Designing a minibinder against a flagellar FlbD family protein

Our target is a flagellar FlbD family protein from the Terrabacteria group, or possibly one domain of it. The site we are looking at combines the edge of a strand, a largely hydrophobic helical surface and the loop that follows it.

Here is the target: MIRLHRLDGSQFVVNGELIETIEATPDTMVRLTNGKVFVVRESVDQVMSRALSYKRAVFEGLVGHPLGILPSRWSNDAEPGEPR

And here is our starting design, a minibinder of 94 residues: SHRRVRLNFLLSKFSDIIIAVKNGDDDGALNILENLSDNDLESIFTLFKAFIEEFKDEDKRRASLKAFREFRKKYPRSSKGFKEFIRLFRAVIQ

Folding the sequences together gives this model.
């Protein structure tokens, strides 16, 4: 379940599996597979991030390790176009 | 300017990319990326950033975000850019 906020600040919970589309015009509209539409305070990117977090266990299973534990260290070698 | 995200579709494609990369199926991952519209590709990049942000290891999260930002600056949509993205994706999920 994903917690979102209506424009008036009231909270509601939606099943992330039911979200079909998200778009901003200019407010963020969340459309469910049953055709219901919610206008929310969260940005498109925030809704996407919360949907990904909701599926965290699925992605951990695919990757083969928990995202919340120490994975292999990423190299700090010279990266294209952005040294530290 | 106004982005429309097909969330269930994109989460499914994101999962397919993880599976392909983990199995060493670079051609499969490349095929997925090549068949995305520009808008869907941008949403995959947003999901990839959100995925990195789920890591609790601050050093890995920071290095991965830096690498992704540099990738985004350097590579417009291209076959070479997709191959580079797959290499980055593999490094992130290892």

At the outset, binder Val5 and Leu7 form backbone hydrogen bonds with the target strand at Ile22 and Glu20. The binder's first and third helices lie against target Met48, Leu52, Phe59 and Leu62, while the loop after its third helix reaches target Leu67 and Leu70.

All the structures and binding changes we discuss are computed, and none is measured in the lab. Each candidate is made from the best design so far, the working design, and compared with it. Mutations are always in the binder.

1. Consider p.Leu47Lys. Relative to the starting design, predicted affinity is sharply lowered. Leu47, in the binder's third helix, rests against target Met48 and Leu52, and with lysine there the binder can no longer be placed reliably. The likely reason is the cost of burying a charge against two nonpolar side chains. We keep leucine.

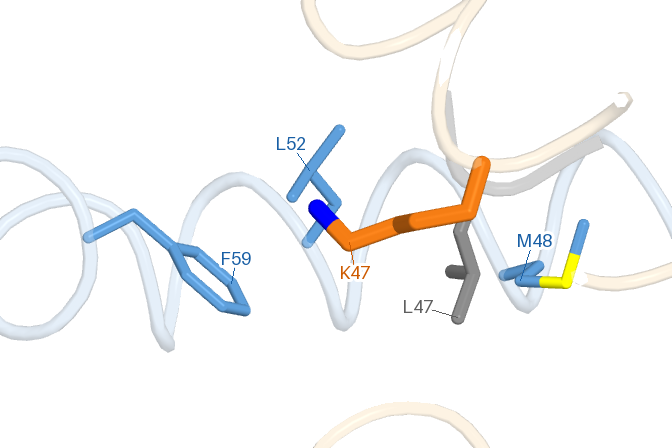
Here is p.Leu47Lys, with the old side chain in gray, the new one in orange, and target Met48, Leu52 and Phe59 in blue. Throughout, dashed lines are the polar contacts of just the one model drawn; the description keeps to bonds found in a majority of the models.

2. The combination p.Asp59His + p.Glu70Asp + p.Lys74Tyr + p.Ala91Pro compromises predicted affinity. These positions, in the fourth and fifth helices, make no lasting target contact before or after. Elsewhere, however, binder Ile18 loses target Leu62 and binder Glu54 loses target Ser53. Proline may disturb the fifth helix, but we cannot separate it from its companions.

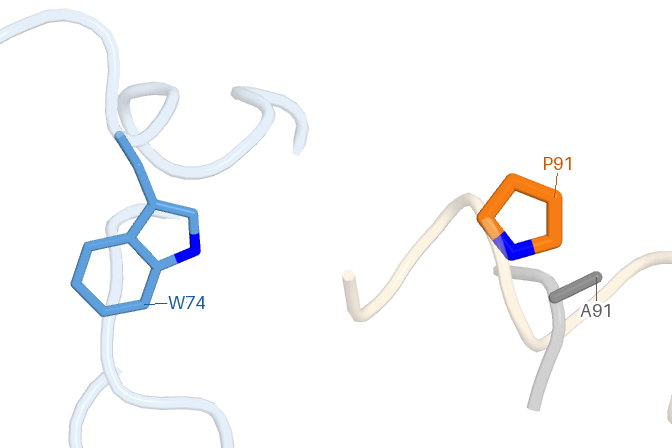
We see p.Ala91Pro with target Trp74.

3. If p.Ile19Val + p.Glu54Pro + p.Ser64Asp + p.Lys73Arg is introduced, binding is expected to stay about the same. Binder Val19 still touches target Leu62, and position 54 trades packing against target Ser53 for a backbone hydrogen bond with target Leu70. Positions 64 and 73 stay off the interface. Other contacts come and go, perhaps cancelling out, and the working design stands.

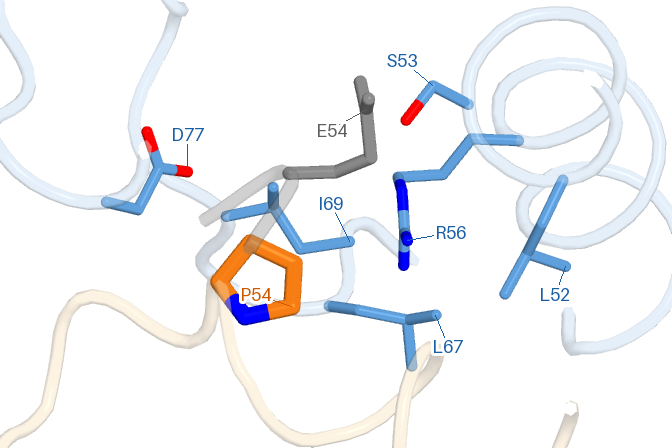
This view shows p.Glu54Pro with target Leu52, Ser53, Arg56, Leu67 and Ile69.

4. Against the working design, p.Arg3Tyr + p.Phe55Ala is predicted to give a poorer binder. On the binder's strand, position 3 loses its salt bridge to target Asp45, although tyrosine touches target Val44 and bonds through its backbone to target Ala24. In the binder's loop, Ala55 still meets target Leu67, but has much less surface to offer. Either loss could be responsible.

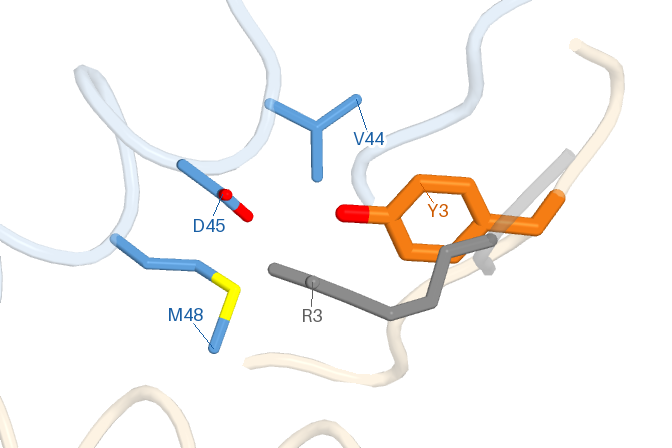
Here p.Arg3Tyr appears with target Val44, Asp45 and Met48.

5. With p.Asn8Gln + p.Asp40Arg, the modelled interaction benefits. In the binder's first helix, Asn8 hydrogen-bonds to the target backbone at Glu17 and Ile19, whereas the longer glutamine reaches Gly16 and Ile19. Position 40 has no steady partner in either form, though nearby binder Ser43 now meets target Met48, and binder Arg3 meets target Val44. Better reach or the charge reversal might explain the gain. Both mutations enter the working design.

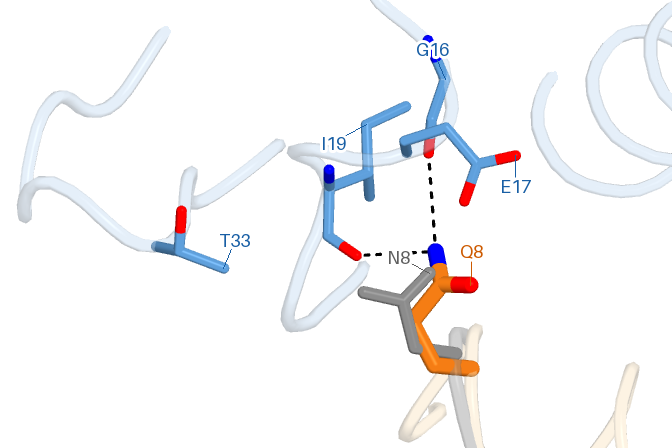
We see p.Asn8Gln with target Gly16, Glu17, Ile19 and Thr33.

6. Consider p.Val5Asp + p.Ile93Arg. Predicted affinity falls steeply, and no dependable arrangement of the complex emerges. Binder Val5 normally pairs with the target strand while nestling against target Val44 and Met48, and binder Ile93, in the fifth helix, leans on target Val63. Each mutation puts a charge into a hydrophobic contact, so either could do the damage.

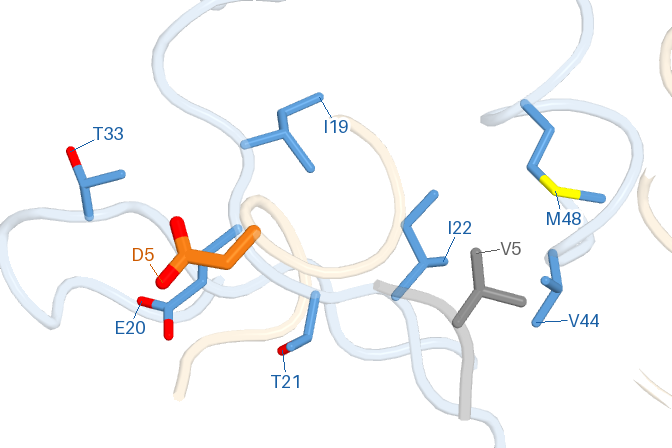
The p.Val5Asp variant is overlaid on the earlier pose, with target residues including Ile22, Val44 and Met48.

7. The p.Ile19Tyr mutation spares predicted affinity. Ile19, in the binder's first helix, touches target Leu62, while tyrosine finds no steady partner. Elsewhere, binder Gln8 picks up target Glu17. The contact at position 19 therefore seems dispensable, but with no overall gain we keep isoleucine.

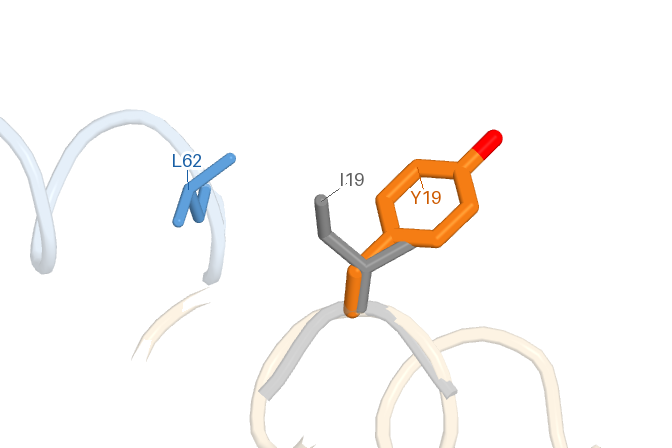
This view shows p.Ile19Tyr with target Leu62.

8. If p.Ser12Gly is introduced, binding is expected to improve. Neither serine nor glycine at this first-helix position holds a contact with the target, but binder Phe51 now reaches target Val63. Removing a side chain might let the helices settle differently, though the contacts do not establish a cause. We carry Gly12 forward.

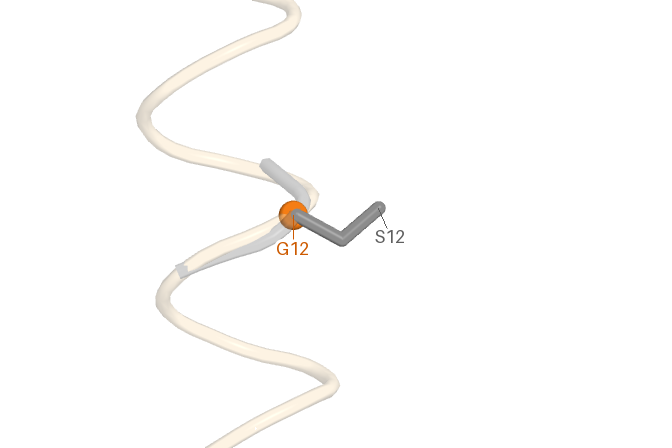
Here is p.Ser12Gly, with no target residue near enough to draw.

9. Against the working design, p.Asp57Thr + p.Lys66Leu + p.Glu84Asp + p.Ala91Ile is predicted to leave binding essentially unchanged. Binder Asp57, in a loop, only grazes target Gly68 and Leu70, while threonine hydrogen-bonds to the backbone of that glycine. The other new residues have no steady target partners. Binder Glu54 gains a backbone bond to target Arg56, but binder His2 lets go of target Glu23. New hydrogen bonds need not bring a net gain, and we keep none of these mutations.

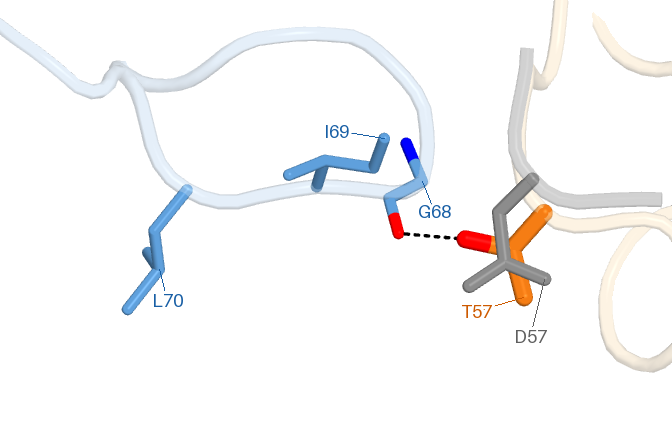
We see p.Asp57Thr with target Gly68, Ile69 and Leu70.

10. With p.Ile19Val + p.Ile93Val, the modelled interaction is largely unaffected. Binder Val19 just brushes target Leu62, while binder Val93 preserves both the packing against target Val63 and the backbone hydrogen bond to target His65. Smaller branched hydrophobic residues appear adequate here, and the working design stays as it is.

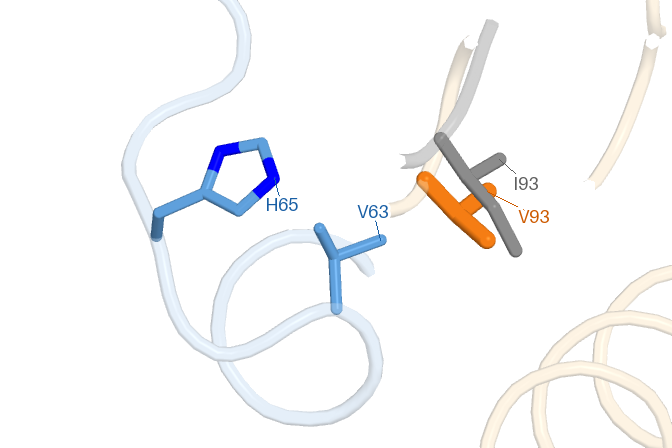
Here p.Ile93Val appears with target Val63 and His65.

11. Consider p.Arg3Thr + p.Val5Ala + p.Leu11Gln + p.Glu54Asp. Predicted affinity is greatly lowered, and the binder's placement becomes uncertain. In the working design, Arg3 pairs with target Asp45, Val5 covers target Val44 and Met48, Leu11 meets target Lys55 and Phe59, and Glu54 hydrogen-bonds to target Ser53. Shorter or more polar replacements plausibly weaken several supports at once, so we cannot blame just one.

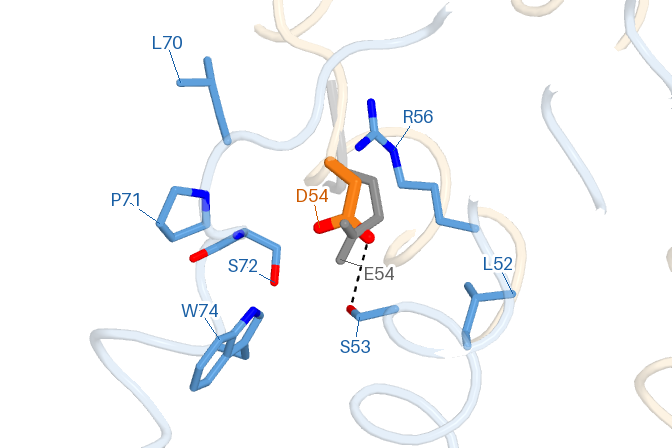
This view shows p.Glu54Asp with target residues including Leu52, Ser53, Arg56 and Leu70.

12. The combination p.Ser15Gly + p.Ile19Val + p.Ser64Asn + p.Lys74Arg boosts predicted affinity. Locally, little changes: position 15 still skims target Phe59 and Leu62, position 19 still meets that leucine, and positions 64 and 74 remain off the interface. Elsewhere, binder Ile18, Ala50 and Phe51 gain target Val63, Leu52 and Ile69, respectively, while binder Lys22 loses a hydrogen bond to target Val63 and binder Phe51 leaves that valine. This suggests a better hydrophobic fit, without singling out a mutation. All four join the working design.

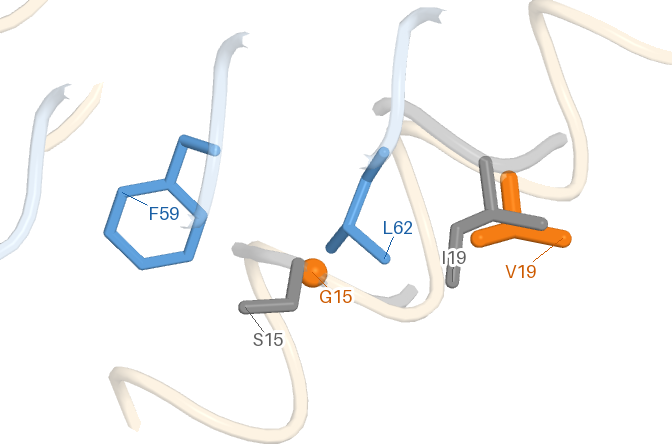
We see p.Ser15Gly + p.Ile19Val with target Phe59 and Leu62.

13. If p.Val5Leu + p.Leu7Trp + p.Gln8Asn + p.Glu54Asn is introduced, binding is expected to weaken severely. Positions 5 and 7 keep their backbone bonds to the target strand, and tryptophan even adds target Leu52. But binder Asn8 lacks glutamine's hydrogen bonds, and binder Asn54 exchanges the salt bridge with target Arg56 for bonds to target Ser49 and Leu70. Binder Phe14, Ser43 and Thr46 also lose packing, perhaps because the bulkier residues crowd the interface.

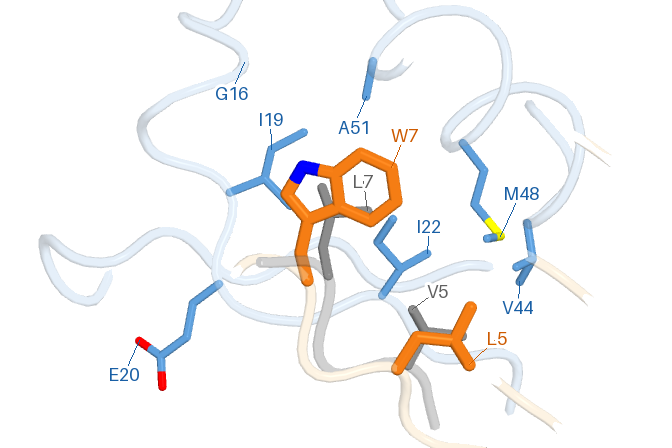
Here p.Val5Leu + p.Leu7Trp appears with target Ile19, Ile22, Val44, Met48 and Ala51.

14. Against the working design, p.Phe55Arg is predicted to make a poorer binder. The ring of binder Phe55 lies against target Leu67 and Ile69. Arginine instead forms a salt bridge with target Glu60, and the binder shifts. Despite some new contacts, binder Ile18, Ala50 and Phe51 lose target Val63, Leu52 and Leu67, respectively. The salt bridge apparently cannot repay the lost hydrophobic packing.

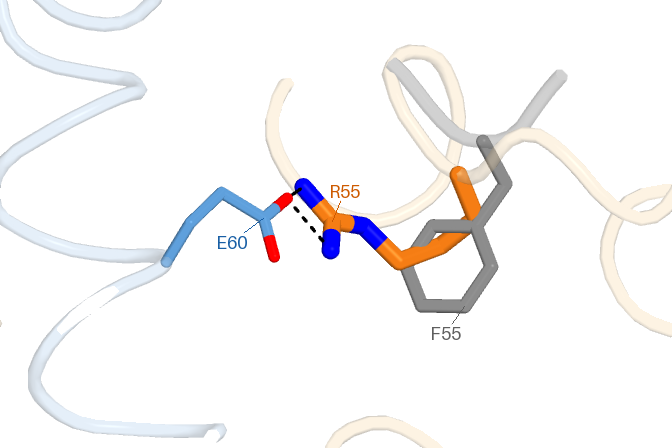
We see p.Phe55Arg and target Glu60, with the old binder overlaid on the new pose.

15. With p.Leu47Glu, the modelled interaction suffers badly. Binder Leu47 sits against target Met48 and Leu52, and glutamate leaves no convincing model of the complex. Recall that lysine does the same. Since both charges fail, we can infer that this patch needs a nonpolar partner.

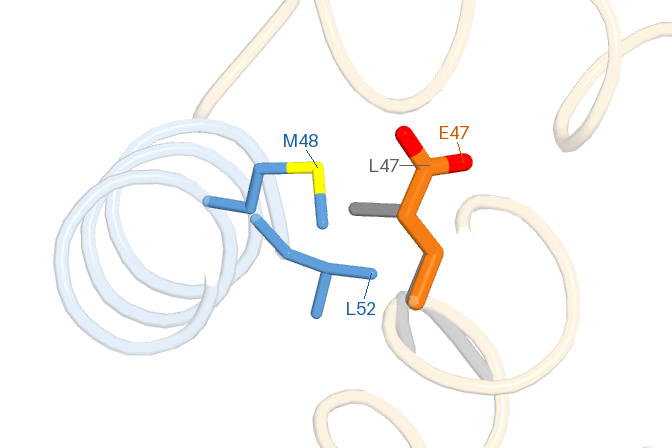
The p.Leu47Glu variant is superimposed on the earlier pose, with target Met48 and Leu52.

16. Consider p.Arg4Asn + p.Ile93Thr. Predicted affinity is lowered, and the contacts do not show why. Position 4 keeps target Glu23 and adds a hydrogen bond to it, while position 93 retains target Val63 and His65. Threonine is more polar than the similarly sized valine tolerated earlier, which may matter, as may removing a positive charge beside a glutamate.

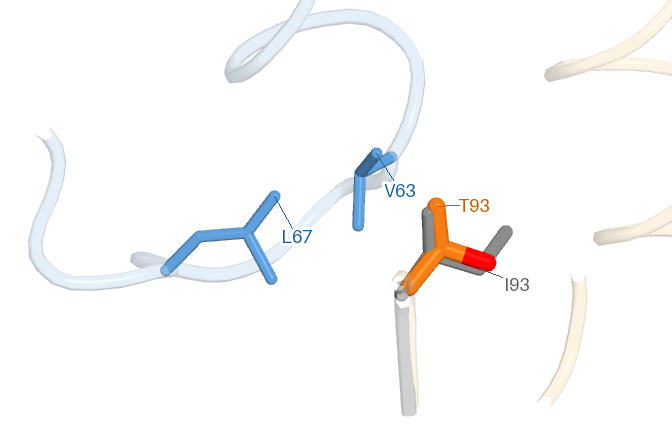
This view shows p.Ile93Thr with target Val63 and Leu67.

17. The p.Arg4His mutation leaves predicted affinity about where it is. On the binder's strand, histidine rests against target Glu23 just as arginine does, so a full positive charge seems unnecessary. That turns some suspicion toward threonine in the previous candidate, although histidine cannot tell us how asparagine behaves. We retain arginine.

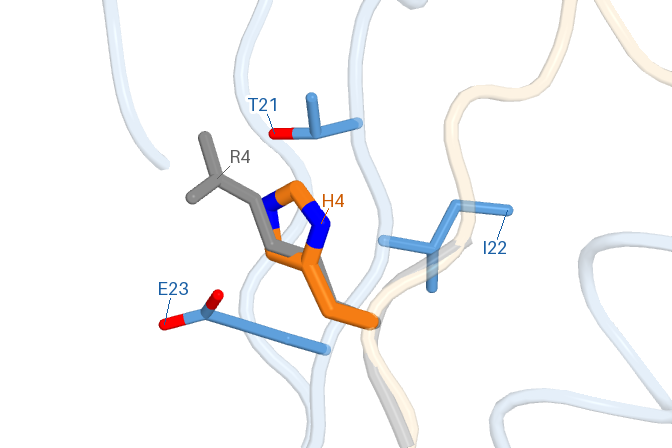
Here p.Arg4His appears with target Thr21, Ile22 and Glu23.

18. If p.Ile18Phe + p.Lys22Gln + p.Glu54Leu + p.Phe55Leu is introduced, binding is expected to weaken greatly. Binder Phe18 loses target Leu62, although binder Gln22 hydrogen-bonds to that residue's backbone. Binder Leu54 still touches target Ser53 and Arg56 but cannot make glutamate's polar bonds, and binder Leu55 no longer holds the target loop. Packing is also lost at binder Leu11, Ala50 and Ile93, so the damage may have several sources.

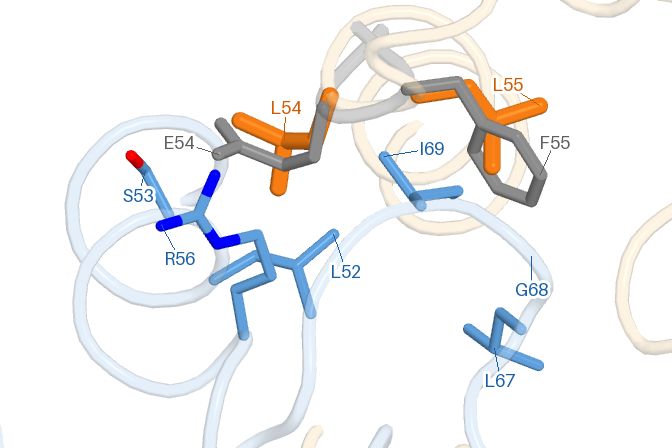
We see p.Glu54Leu + p.Phe55Leu with target Ser53, Arg56, Leu67 and Ile69.

The best design overall is candidate 12, which is predicted to bind far better than our starting point. It carries p.Asn8Gln + p.Ser12Gly + p.Ser15Gly + p.Ile19Val + p.Asp40Arg + p.Ser64Asn + p.Lys74Arg, and its interface is modelled with confidence.

Here is its sequence: SHRRVRLQFLLGKFGDIIVAVKNGDDDGALNILENLSDNRLESIFTLFKAFIEEFKDEDKRRANLKAFREFRKRYPRSSKGFKEFIRLFRAVIQ

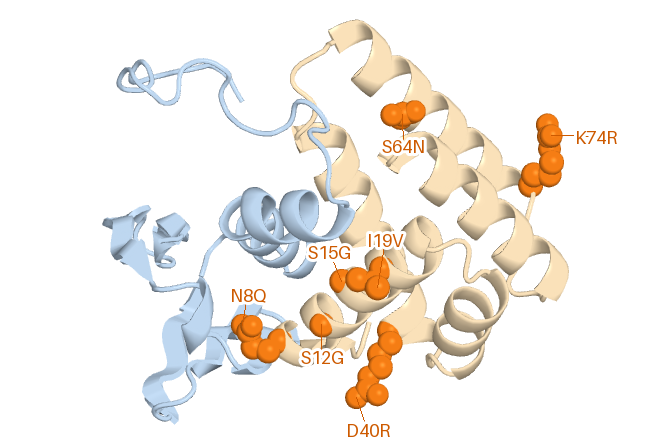
The whole final complex shows the target in pale blue, the binder in pale orange and the side chains that differ from the start as orange spheres.

So what does this target want? Along its strand, the predictions favor backbone pairing through binder Val5 and Leu7, with medium-sized hydrophobic side chains facing target Met48 and its neighbors. On either side, binder Arg3 pairs with target Asp45 and binder Gln8 reaches the target backbone. Our evidence for all four comes from combined mutations.

Across the target's helical surface and loop, they favor nonpolar cover from binder Leu11, Phe14, Ile18, Leu47, Phe51 and Phe55, with the most direct evidence for leucine at 47 and phenylalanine at 55. Isoleucine or valine suits binder position 93. Binder Glu54 supplies polar bonds to target Ser53 and Arg56, though proline is tolerated there in one combination. Glycine is favored at binder position 12 despite making no steady contact, and positions 4 and 19 allow some freedom.

Above all, the predictions argue against a charge at binder position 47, and they also disfavor arginine at 55. More tentatively, they warn against charge at 5, polarity at 93, extra bulk at 5, 7 and 18, and proline in the fifth helix. On this surface, they favor preserving the hydrophobic fit over trading it for a new polar bond.